Target, DUF2249 domain-containing protein from Pseudomonadota: MSACFATTIDLRRVAPPARHSLIFSSFSDLLPGQSLELINDHDPQPLNEQFQMRSPGVFSWSYLEKGPQVWRVQIGKNAASAASGASDSCCSGGACCG
Starting design, a 93-residue minibinder: SILEEVREVVIEGIERIFEEVARRSKDPRRARRMVRRLIRIIREDAKDDIRWLERQRREAGGSLSEEEAARLLIEFILHLARENLELFLRFIQ

Computed backbone of the complex, before any changes:
Amino acid sequence: MSACFATTIDLRRVAPPARHSLIFSSFSDLLPGQSLELINDHDPQPLNEQFQMRSPGVFSWSYLEKGPQVWRVQIGKNAASAASGASDSCCSGGACCG
Amino acid sequence: SILEEVREVVIEGIERIFEEVARRSKDPRRARRMVRRLIRIIREDAKDDIRWLERQRREAGGSLSEEEAARLLIEFILHLARENLELFLRFIQ
């Protein structure tokens, strides 16, 4: 099963001062177990450092595409008490698309 | 270039402020390591800010002057520094 994203943020279309607020508010809105996709024109490694400072142990970080022109990262909110075998909700009830 | 000179001056000032705060914290070694990480973040974002501003000057029909770009760059860097300072202060309680 491919990862499902609650939202996708394309930073290439976002002015720099709005980027961090948008990212962190979107992450805050995620339910445990959900993730967001981040798209950028360069490695957003500095953002990873900010997540480590803000939410240590609460987030996950995986590169989906590593440039050089397009960088895609999956940022997930860890499920605190959910069993690892729990199904994600994005594929429930025939609304899921591939 | 003028944007790169502005970046260096502003970040140097921010670094001095963060270093001052780190020196006065409960654990200055740990705080200083965090400052280095935060300054790297700000430095890398500032490079991205310059690239974005240069693109806007070319692609937006030239309505953004170099002076306005420099002013915006300063605002971008200070905004991020303020946010990172707030996080830093919580981190070093």

Every structure and every binding effect described here is computed, not measured; the results are plausible, but they remain predictions.

Problem: Binder residues Arg37, on helix 2, and Phe76, on helix 3, both touch the target in the starting design. What happens when a variant carries p.Arg37His and p.Phe76Leu together?

Solution: This variant is less likely to bind, by the model, and the starting design remains the current lead. There, Arg37 forms a salt bridge with target Glu49, while Phe76 rests against target Pro16 and Pro17. With both substitutions, the model no longer places the binder with confidence, so neither new side chain has contacts to read. Histidine is a weaker positive partner for Glu49 and leucine has no aromatic ring, which may both matter, but the pair cannot be separated.

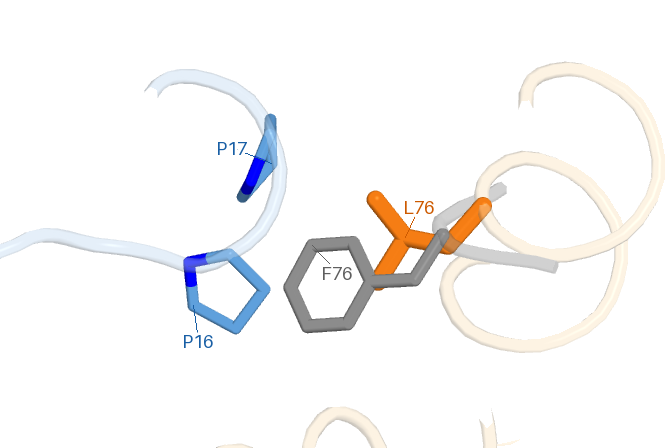
The p.Phe76Leu substitution, with the old side chain in gray, the new one in orange and target residues Pro16 and Pro17 in blue. In every panel, a dashed line is a polar contact in that particular model; the text goes by what most predictions agree on, which may be fewer bonds.

Problem: Four substitutions arrive at once: p.Ile2Met and p.Val21Ile on helix 1, away from the target, and p.Ile41Leu and p.Asp49Tyr on helix 2, at the interface. Does the combination help?

Solution: The variant outperforms its parent in silico and becomes the current lead, carrying all four substitutions forward. Leu41 keeps the contacts Ile41 had with target Pro46 and Glu49 and adds Met53. Tyr49 touches Pro17 as well as Pro16, the only one of the two that Asp49 reached. Binder Glu83 also gains a salt bridge with target Arg54, though contacts from Met34, Asp48 and His79 drop out. An aromatic ring probably suits the prolines better than a charged aspartate does, but the gain belongs to the set.

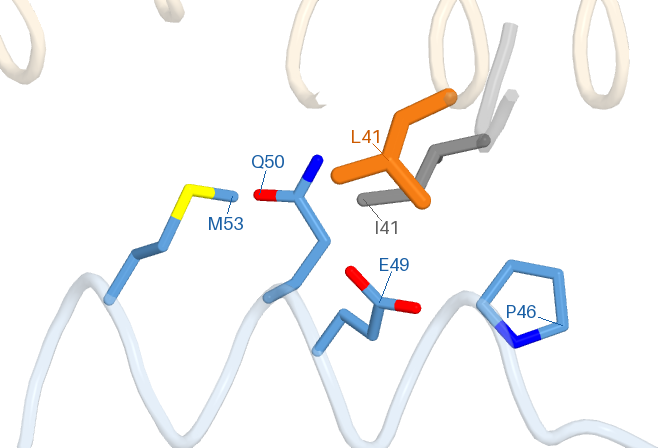
The p.Ile41Leu substitution beside target residues Pro46, Glu49, Gln50 and Met53.

Problem: Met34, on helix 2, now makes only marginal contact with target Met53, and Phe88, on helix 3, has no steady target contact. What do p.Met34Phe and p.Phe88Leu do?

Solution: Little changes: the calculation rates this variant about level with the current lead, which stays in place. Phe34 does settle against target Met53 more firmly than Met34 did, while position 88 remains without a steady contact. The extra hydrophobic contact brings no predicted gain, and the contacts do not say why.

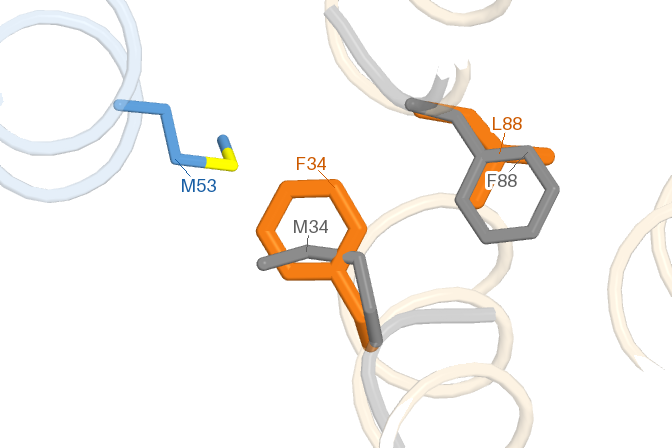
The p.Met34Phe and p.Phe88Leu substitutions, with target residue Met53.

Problem: Arg37 and Arg40, both on helix 2, each form a salt bridge with target Glu49. Is the pair needed, or will p.Arg37Lys with p.Arg40Ala do?

Solution: The calculation disfavors the change, and the current lead keeps both arginines. Lys37 still pairs with Glu49, as its positive charge allows, but Ala40 has no steady contact with the target. Losing one of two positive partners for Glu49 is a likely reason, although the lysine may contribute too.

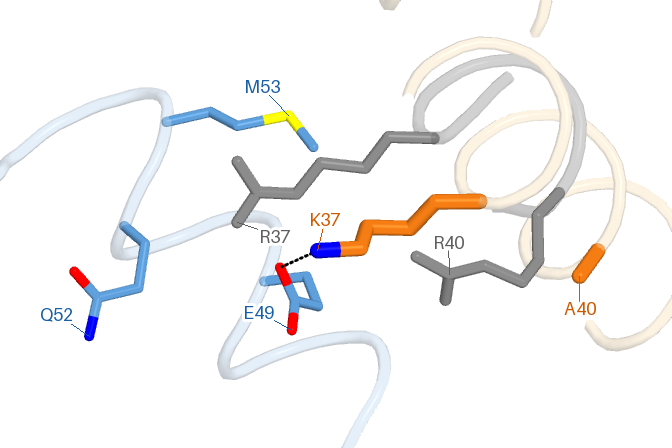
The p.Arg37Lys and p.Arg40Ala substitutions near target residues Glu49, Gln52 and Met53.

Problem: Trp52, on helix 2, lies against target Ala15 and Pro16, while nearby Asp45 makes only slight contact with target His20. Can the binder accept p.Asp45Thr and p.Trp52Ile?

Solution: This variant underperforms in silico by a wide margin, so the current lead is unchanged. The model loses its confident placement of the complex, leaving no new contacts to compare. Isoleucine is smaller than tryptophan and not aromatic, so it probably covers Ala15 and Pro16 less well. The threonine substitution, which removes a negative charge, cannot be cleared of blame.

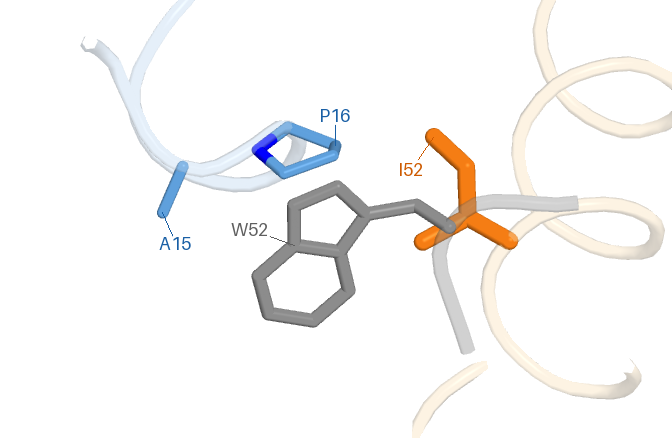
The p.Trp52Ile substitution at target residues Ala15 and Pro16.

Problem: Lysine returns at position 37, this time beside a change at Asp48, a helix 2 residue hydrogen-bonded to target His42. How does p.Arg37Lys with p.Asp48Asn fare?

Solution: It is predicted to weaken binding greatly, and the current lead stands. Lys37 now lies against target Met53 instead of pairing with Glu49, and Asn48 keeps only a faint contact with His42 where Asp48 had a hydrogen bond. New contacts appear elsewhere, including a hydrogen bond from binder Asp45 to target His20, but they do not rescue the score. The lost polar and charged contacts plausibly outweigh them.

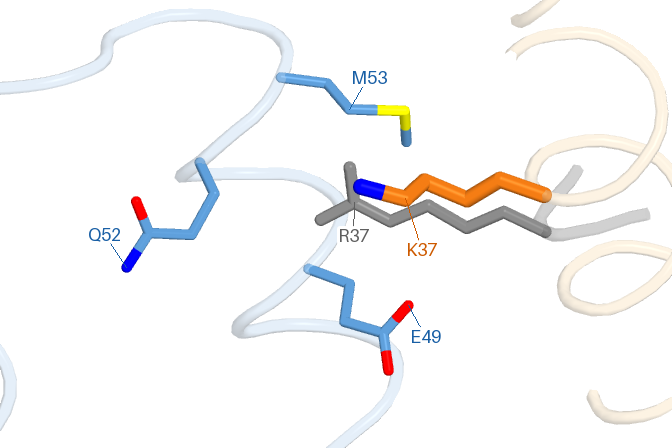
The p.Arg37Lys substitution with target residues Glu49, Gln52 and Met53.

Problem: Would aromatic side chains serve at both Arg37 and Phe76? The next variant combines p.Arg37Tyr with p.Phe76Tyr.

Solution: By the model, it is far less likely to bind than the current lead, which is retained. The lead's Arg37 holds a salt bridge with target Glu49, and its Phe76 touches target Pro17; with two tyrosines, no reliable pose emerges. Tyrosine carries no positive charge to offer Glu49, a probable handicap. What the added hydroxyl at position 76 does cannot be told from this pair.

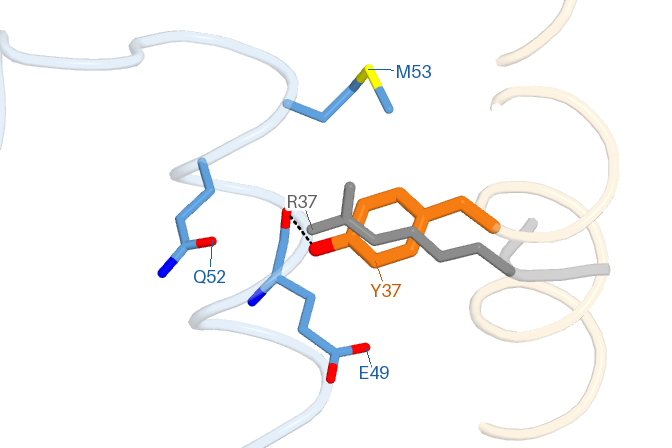
The p.Arg37Tyr substitution facing target residues Glu49, Gln52 and Met53.

Problem: A fourfold variant alters polar positions on two helices: p.Arg37Glu and p.Asp48Asn on helix 2, p.Glu83Asp and p.Asn84Gln on helix 3. Is the network flexible enough to take them?

Solution: The calculation strongly disfavors this set, and nothing is carried forward. In the current lead, Arg37 pairs with target Glu49, Asp48 hydrogen-bonds to target His42, and Glu83 reaches both target His20 and Arg54; Asn84 only grazes target Gln50. None of these contacts can be traced in the variant, whose pose is not confident. Glu37 would bring a negative charge toward negative Glu49, a likely source of repulsion, though four changes share the result.

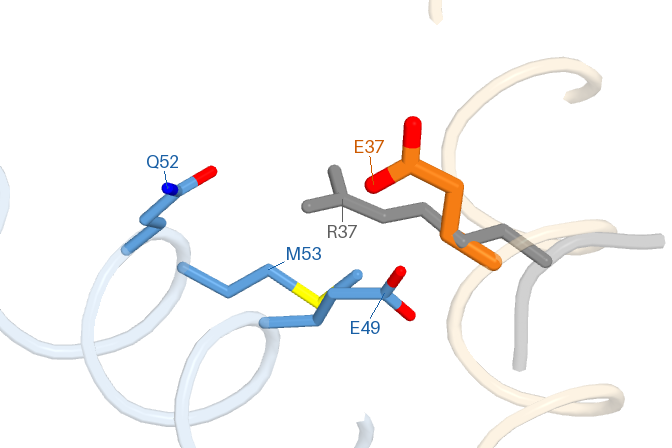
The p.Arg37Glu substitution near target residues Glu49, Gln52 and Met53.

Problem: Leu41 touches target Pro46, Glu49 and Met53, and Glu83 contacts His20 and Arg54. What follows from a larger residue at one site and a shorter one at the other, p.Leu41Phe with p.Glu83Asp?

Solution: The variant is predicted to weaken binding, leaving the current lead in place. Phe41 keeps Pro46 but trades Glu49 and Met53 for His20 and Gln50. Asp83 retains only a slight contact with Arg54, and Arg40 loses its salt bridge with Glu49. Aspartate has the same charge as glutamate but is shorter, which may explain the weaker hold on Arg54. The two substitutions are not separated.

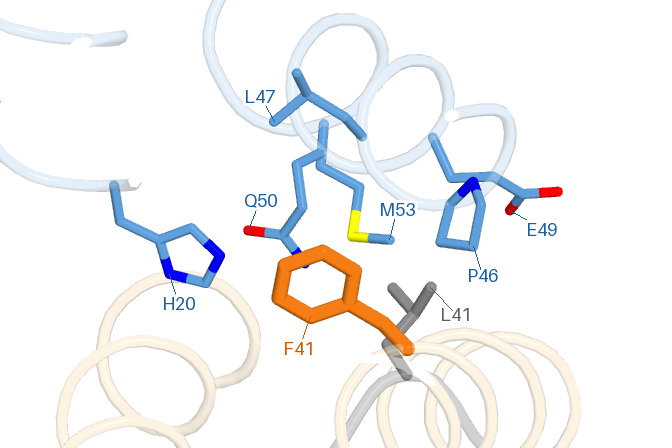
The p.Leu41Phe substitution among target residues His20, Pro46, Leu47, Glu49, Gln50 and Met53.

Problem: On helix 2, Glu44 lies at the edge of target Pro46, and Asp48 hydrogen-bonds to target His42. Can p.Glu44His and p.Asp48Glu improve this corner?

Solution: They are favored by the calculation, and both join the current lead. His44 hydrogen-bonds to His42 and contacts both His42 and Pro46, far more than Glu44 managed. Glu48 still touches His42, but it gives up the hydrogen bond and sits near target Asp41, a like charge that should be unhelpful. Binder Arg51, meanwhile, gains a salt bridge with Asp41. The better-placed histidine may drive the improvement, but the variant does not isolate it.

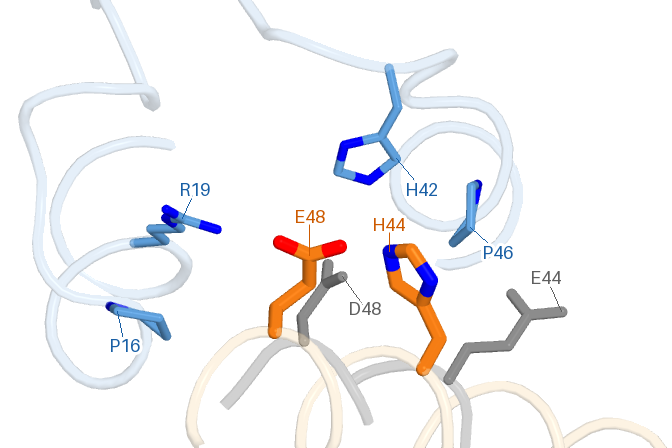
The p.Asp48Glu and p.Glu44His substitutions with target residues Pro16, Arg19, His42 and Pro46.

Problem: Methionine is flexible and hydrophobic. Can it replace both Trp52, which covers target Ala15 and Pro16, and Leu87, a helix 3 residue touching target Arg54? The substitutions are p.Trp52Met and p.Leu87Met.

Solution: This variant falls far below the current lead in the model's ranking, so the lead is kept. Its pose is too uncertain for either methionine's contacts to be read. Methionine lacks the broad aromatic surface of tryptophan, which is a reasonable suspect; the part played by Leu87 stays open.

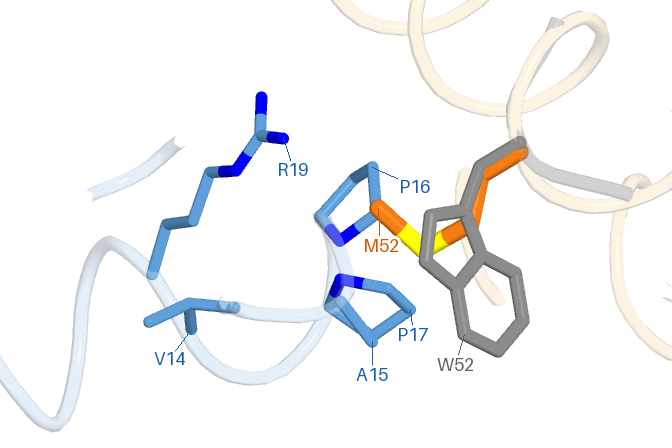
The p.Trp52Met substitution, laid onto the earlier design's pose, near target residues Val14, Ala15, Pro16, Pro17 and Arg19.

Problem: Neighboring helix 3 residues Glu83 and Asn84 face target His20, Arg54 and Gln50. What do two tyrosines do there, as p.Glu83Tyr and p.Asn84Tyr?

Solution: Predicted binding drops sharply, and the current lead holds. Yet contacts are plentiful: Tyr83 touches His20 and hydrogen-bonds to Arg54, while Tyr84 gains a hydrogen bond and close contact with Gln50. What disappears is charge pairing, both between Glu83 and Arg54 and between binder Arg51 and target Asp41. Neutral tyrosine cannot replace glutamate's negative charge beside Arg54, which may account for part of the loss.

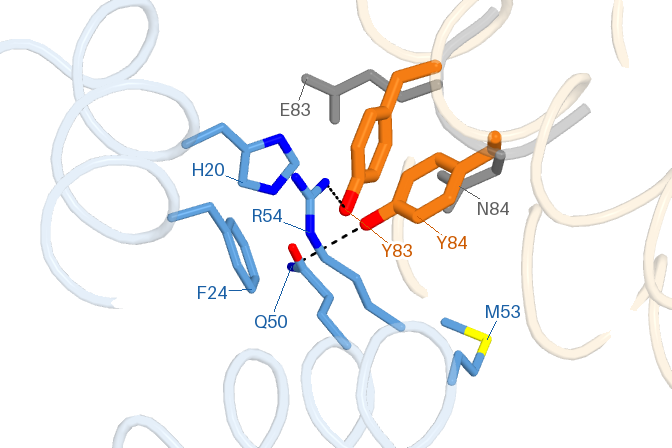
The p.Glu83Tyr and p.Asn84Tyr substitutions around target residues His20, Phe24, Gln50, Met53 and Arg54.

Problem: Position 41 now holds leucine, and Arg51 has its salt bridge with target Asp41. Does the binder tolerate p.Leu41Ile and p.Arg51Thr?

Solution: Not according to the model, which ranks the variant much lower; the current lead continues. Ile41 still meets target Pro46 and Glu49 and even adds Gln50, so its contact list does not explain the fall. Thr51 has no steady contact with the target. Threonine is uncharged, so losing the pairing with Asp41 is the clearer clue, though not proof.

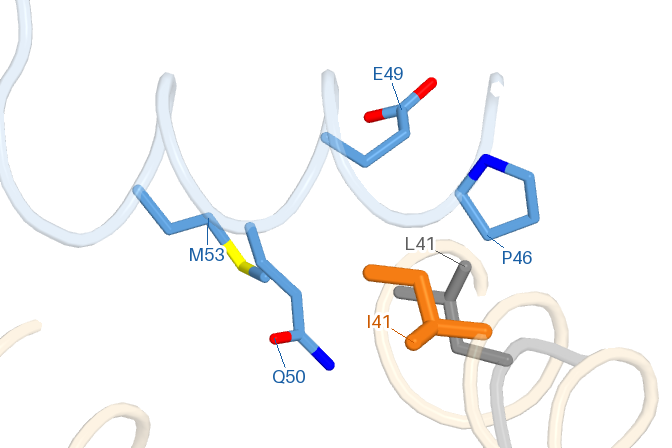
The p.Leu41Ile substitution beside target residues Pro46, Glu49, Gln50 and Met53.

Problem: Glu48 touches target His42 but lies near like-charged Asp41. Leu80, on helix 3, just reaches target His20. Would p.Glu48Thr and p.Leu80Asn be an improvement?

Solution: The variant is less likely to bind, by the model, and the current lead is unchanged. Thr48 escapes the like charge but leaves His42 for slight contacts with target Pro16 and Arg19. Asn80 contacts His20 no better than Leu80 did. The salt bridge from Arg51 to Asp41 and the hydrogen bond from Glu83 to His20 also vanish. Threonine's smaller, neutral side chain may simply offer His42 too little.

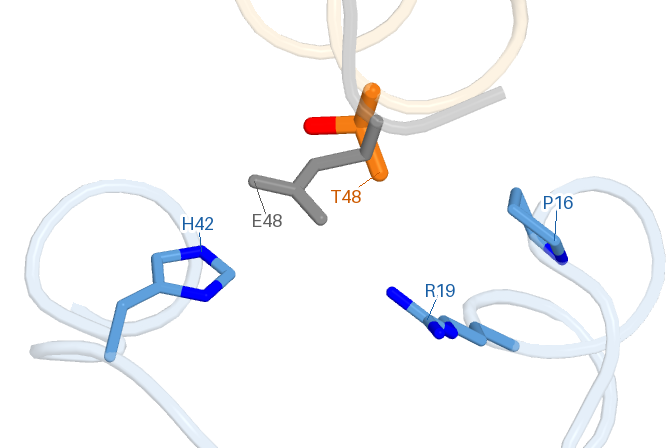
The p.Glu48Thr substitution with target residues Pro16, Arg19 and His42.

Problem: Is more aromatic surface useful at His44, which contacts target His42 and Pro46, and at Phe76, which lies on Pro16 and Pro17? The test is p.His44Trp with p.Phe76Tyr.

Solution: The calculation disfavors the pair, so histidine and phenylalanine stay in the current lead. Trp44 keeps Pro46 but loses His42 entirely, including the hydrogen bond. Tyr76 touches the same two prolines as before. Arg51 also loses its salt bridge with Asp41. Tryptophan's bulk may fit poorly beside His42, but tyrosine's share of the loss is unknown.

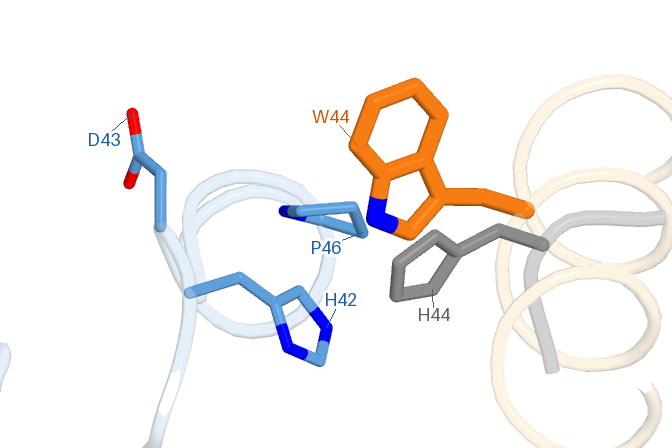
The p.His44Trp substitution near target residues His42, Asp43 and Pro46.

Problem: Trp52 and Phe76 together cover target Ala15, Pro16 and Pro17. What becomes of this patch with p.Trp52Glu and p.Phe76Leu?

Solution: The variant does far worse in the model's estimate, and the current lead survives intact. No dependable pose remains, so the new contacts are unknown. A charged glutamate is a poor match for the nonpolar surface of Ala15 and Pro16, the likeliest single reason, while the leucine may add to the damage.

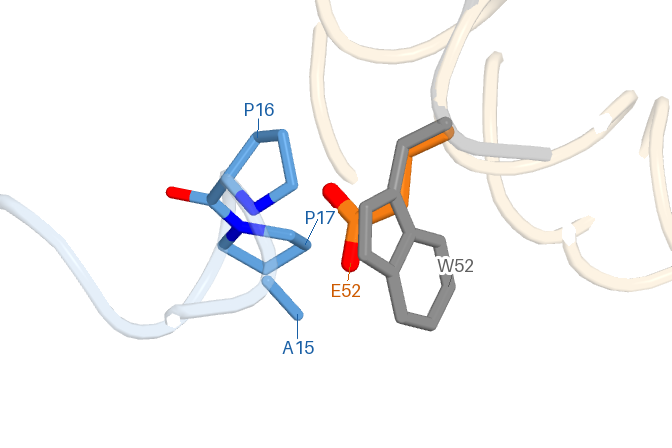
The p.Trp52Glu substitution, laid onto the earlier design's pose, at target residues Ala15, Pro16 and Pro17.

Problem: Tyrosine appears again at position 37, now with a polar ring at position 41. How do p.Arg37Tyr and p.Leu41His perform?

Solution: Predicted binding is much weaker, and the current lead keeps Arg37 and Leu41. The lead's salt bridge from Arg37 to target Glu49 and Leu41's contacts with Pro46 and Glu49 have no readable counterparts, because the variant's pose is not confident. Tyrosine again lacks the charge to pair with Glu49. Histidine is also more polar than leucine, but its separate effect is unresolved.

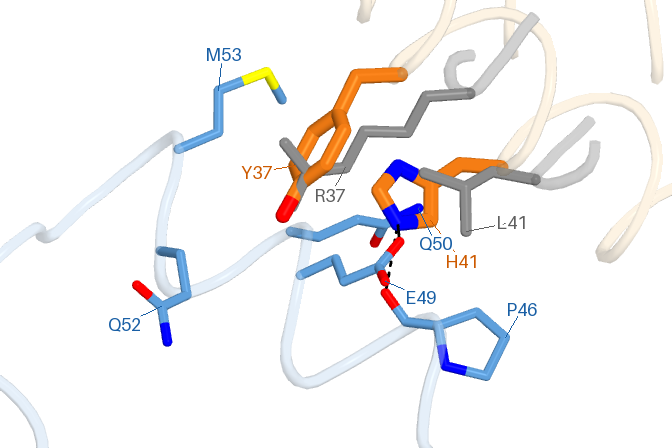
The p.Leu41His and p.Arg37Tyr substitutions with target residues Pro46, Glu49, Gln50, Gln52 and Met53.

Problem: Leu38, on helix 2, rests on target Met53, while Glu75, on helix 3, has no steady target contact. What do p.Leu38Met and p.Glu75Ile change?

Solution: The variant is predicted to strengthen binding, and both substitutions enter the current lead. Met38 maintains the contact with Met53, one hydrophobic side chain replacing another, and Ile75 still makes no steady contact. Oddly, His44 loses its contacts with His42, and Arg51 its salt bridge with Asp41. The listed contacts therefore do not explain the gain.

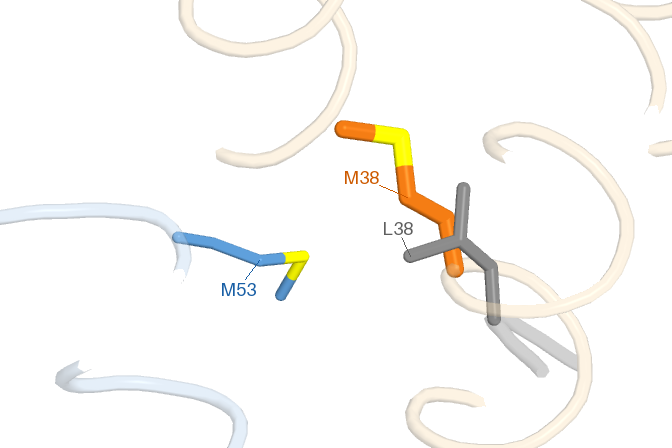
The p.Leu38Met substitution against target residue Met53.

Problem: Four contact positions change together: p.Arg37Gln, p.Leu41Phe and p.His44Leu on helix 2, and p.Phe76Leu on helix 3. Can the interface absorb all four?

Solution: The variant greatly underperforms in silico, and the current lead remains. That lead has Arg37 bound to target Glu49 and Gln52 and resting on Met53, Leu41 on Pro46, Glu49 and Met53, His44 on Pro46, and Phe76 on Pro16 and Pro17. The variant gives no confident pose in which to follow them. Glutamine is neutral, so it cannot form Arg37's salt bridge, but no single substitution can be held responsible.

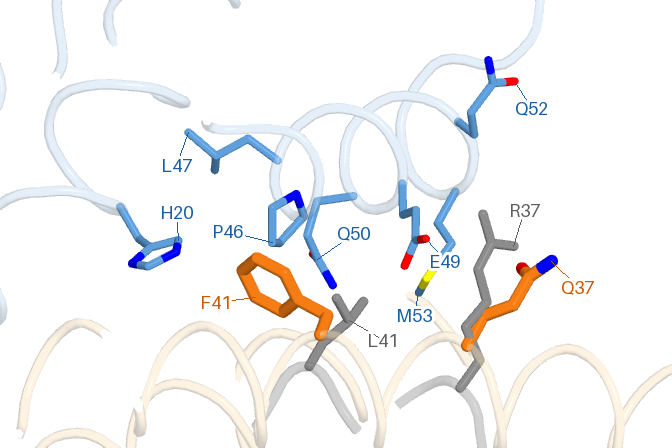
The p.Leu41Phe and p.Arg37Gln substitutions among target residues His20, Pro46, Leu47, Glu49, Gln50, Gln52 and Met53.

The best design overall is the current lead after p.Leu38Met and p.Glu75Ile, which also carries p.Ile2Met, p.Val21Ile, p.Ile41Leu, p.Asp49Tyr, p.Glu44His and p.Asp48Glu. The model ranks it far above the starting design, with a confident predicted interface.

Final design: SMLEEVREVVIEGIERIFEEIARRSKDPRRARRMVRRMIRLIRHDAKEYIRWLERQRREAGGSLSEEEAARLLIIFILHLARENLELFLRFIQ

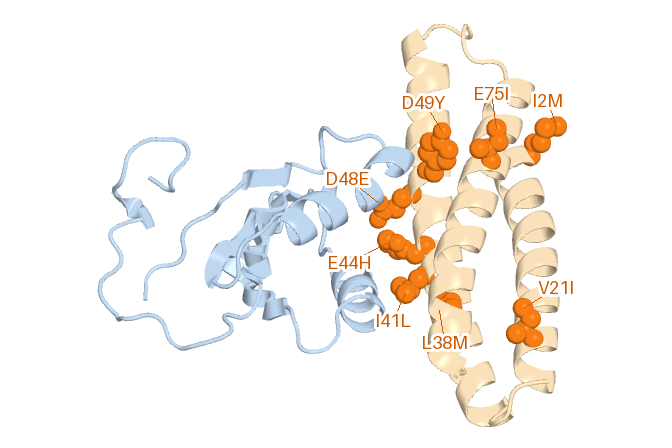
The whole final complex, with the target in pale blue, the binder in pale orange and the side chains that differ from the start as orange spheres.

What does this target want from a binder? The predictions favor positive charge facing target Glu49, supplied by Arg37 and Arg40. Every replacement tried at 37 ranks lower, lysine included, though always alongside another substitution. They also favor a negative side chain at 83, where glutamate meets target His20 and Arg54; aspartate and tyrosine both appear in disfavored variants.

Around target Ala15, Pro16 and Pro17, aromatic side chains look best: Trp52, Phe76 and Tyr49. Isoleucine, methionine and glutamate at 52 all accompany large predicted losses, so that tryptophan is best left alone. Leucine or tyrosine at 76 never helps, though neither is tested by itself.

Near target Pro46 and Met53, the calculations favor leucine at 41 and accept methionine at 38. Phenylalanine, isoleucine and histidine at 41 all sit in weaker variants. Close to target His42, histidine at 44 and glutamate at 48 arrive together in a favored variant, whereas asparagine or threonine at 48 and tryptophan or leucine at 44 come with losses. Since most substitutions travel in company, these are preferences to test one at a time, not settled rules.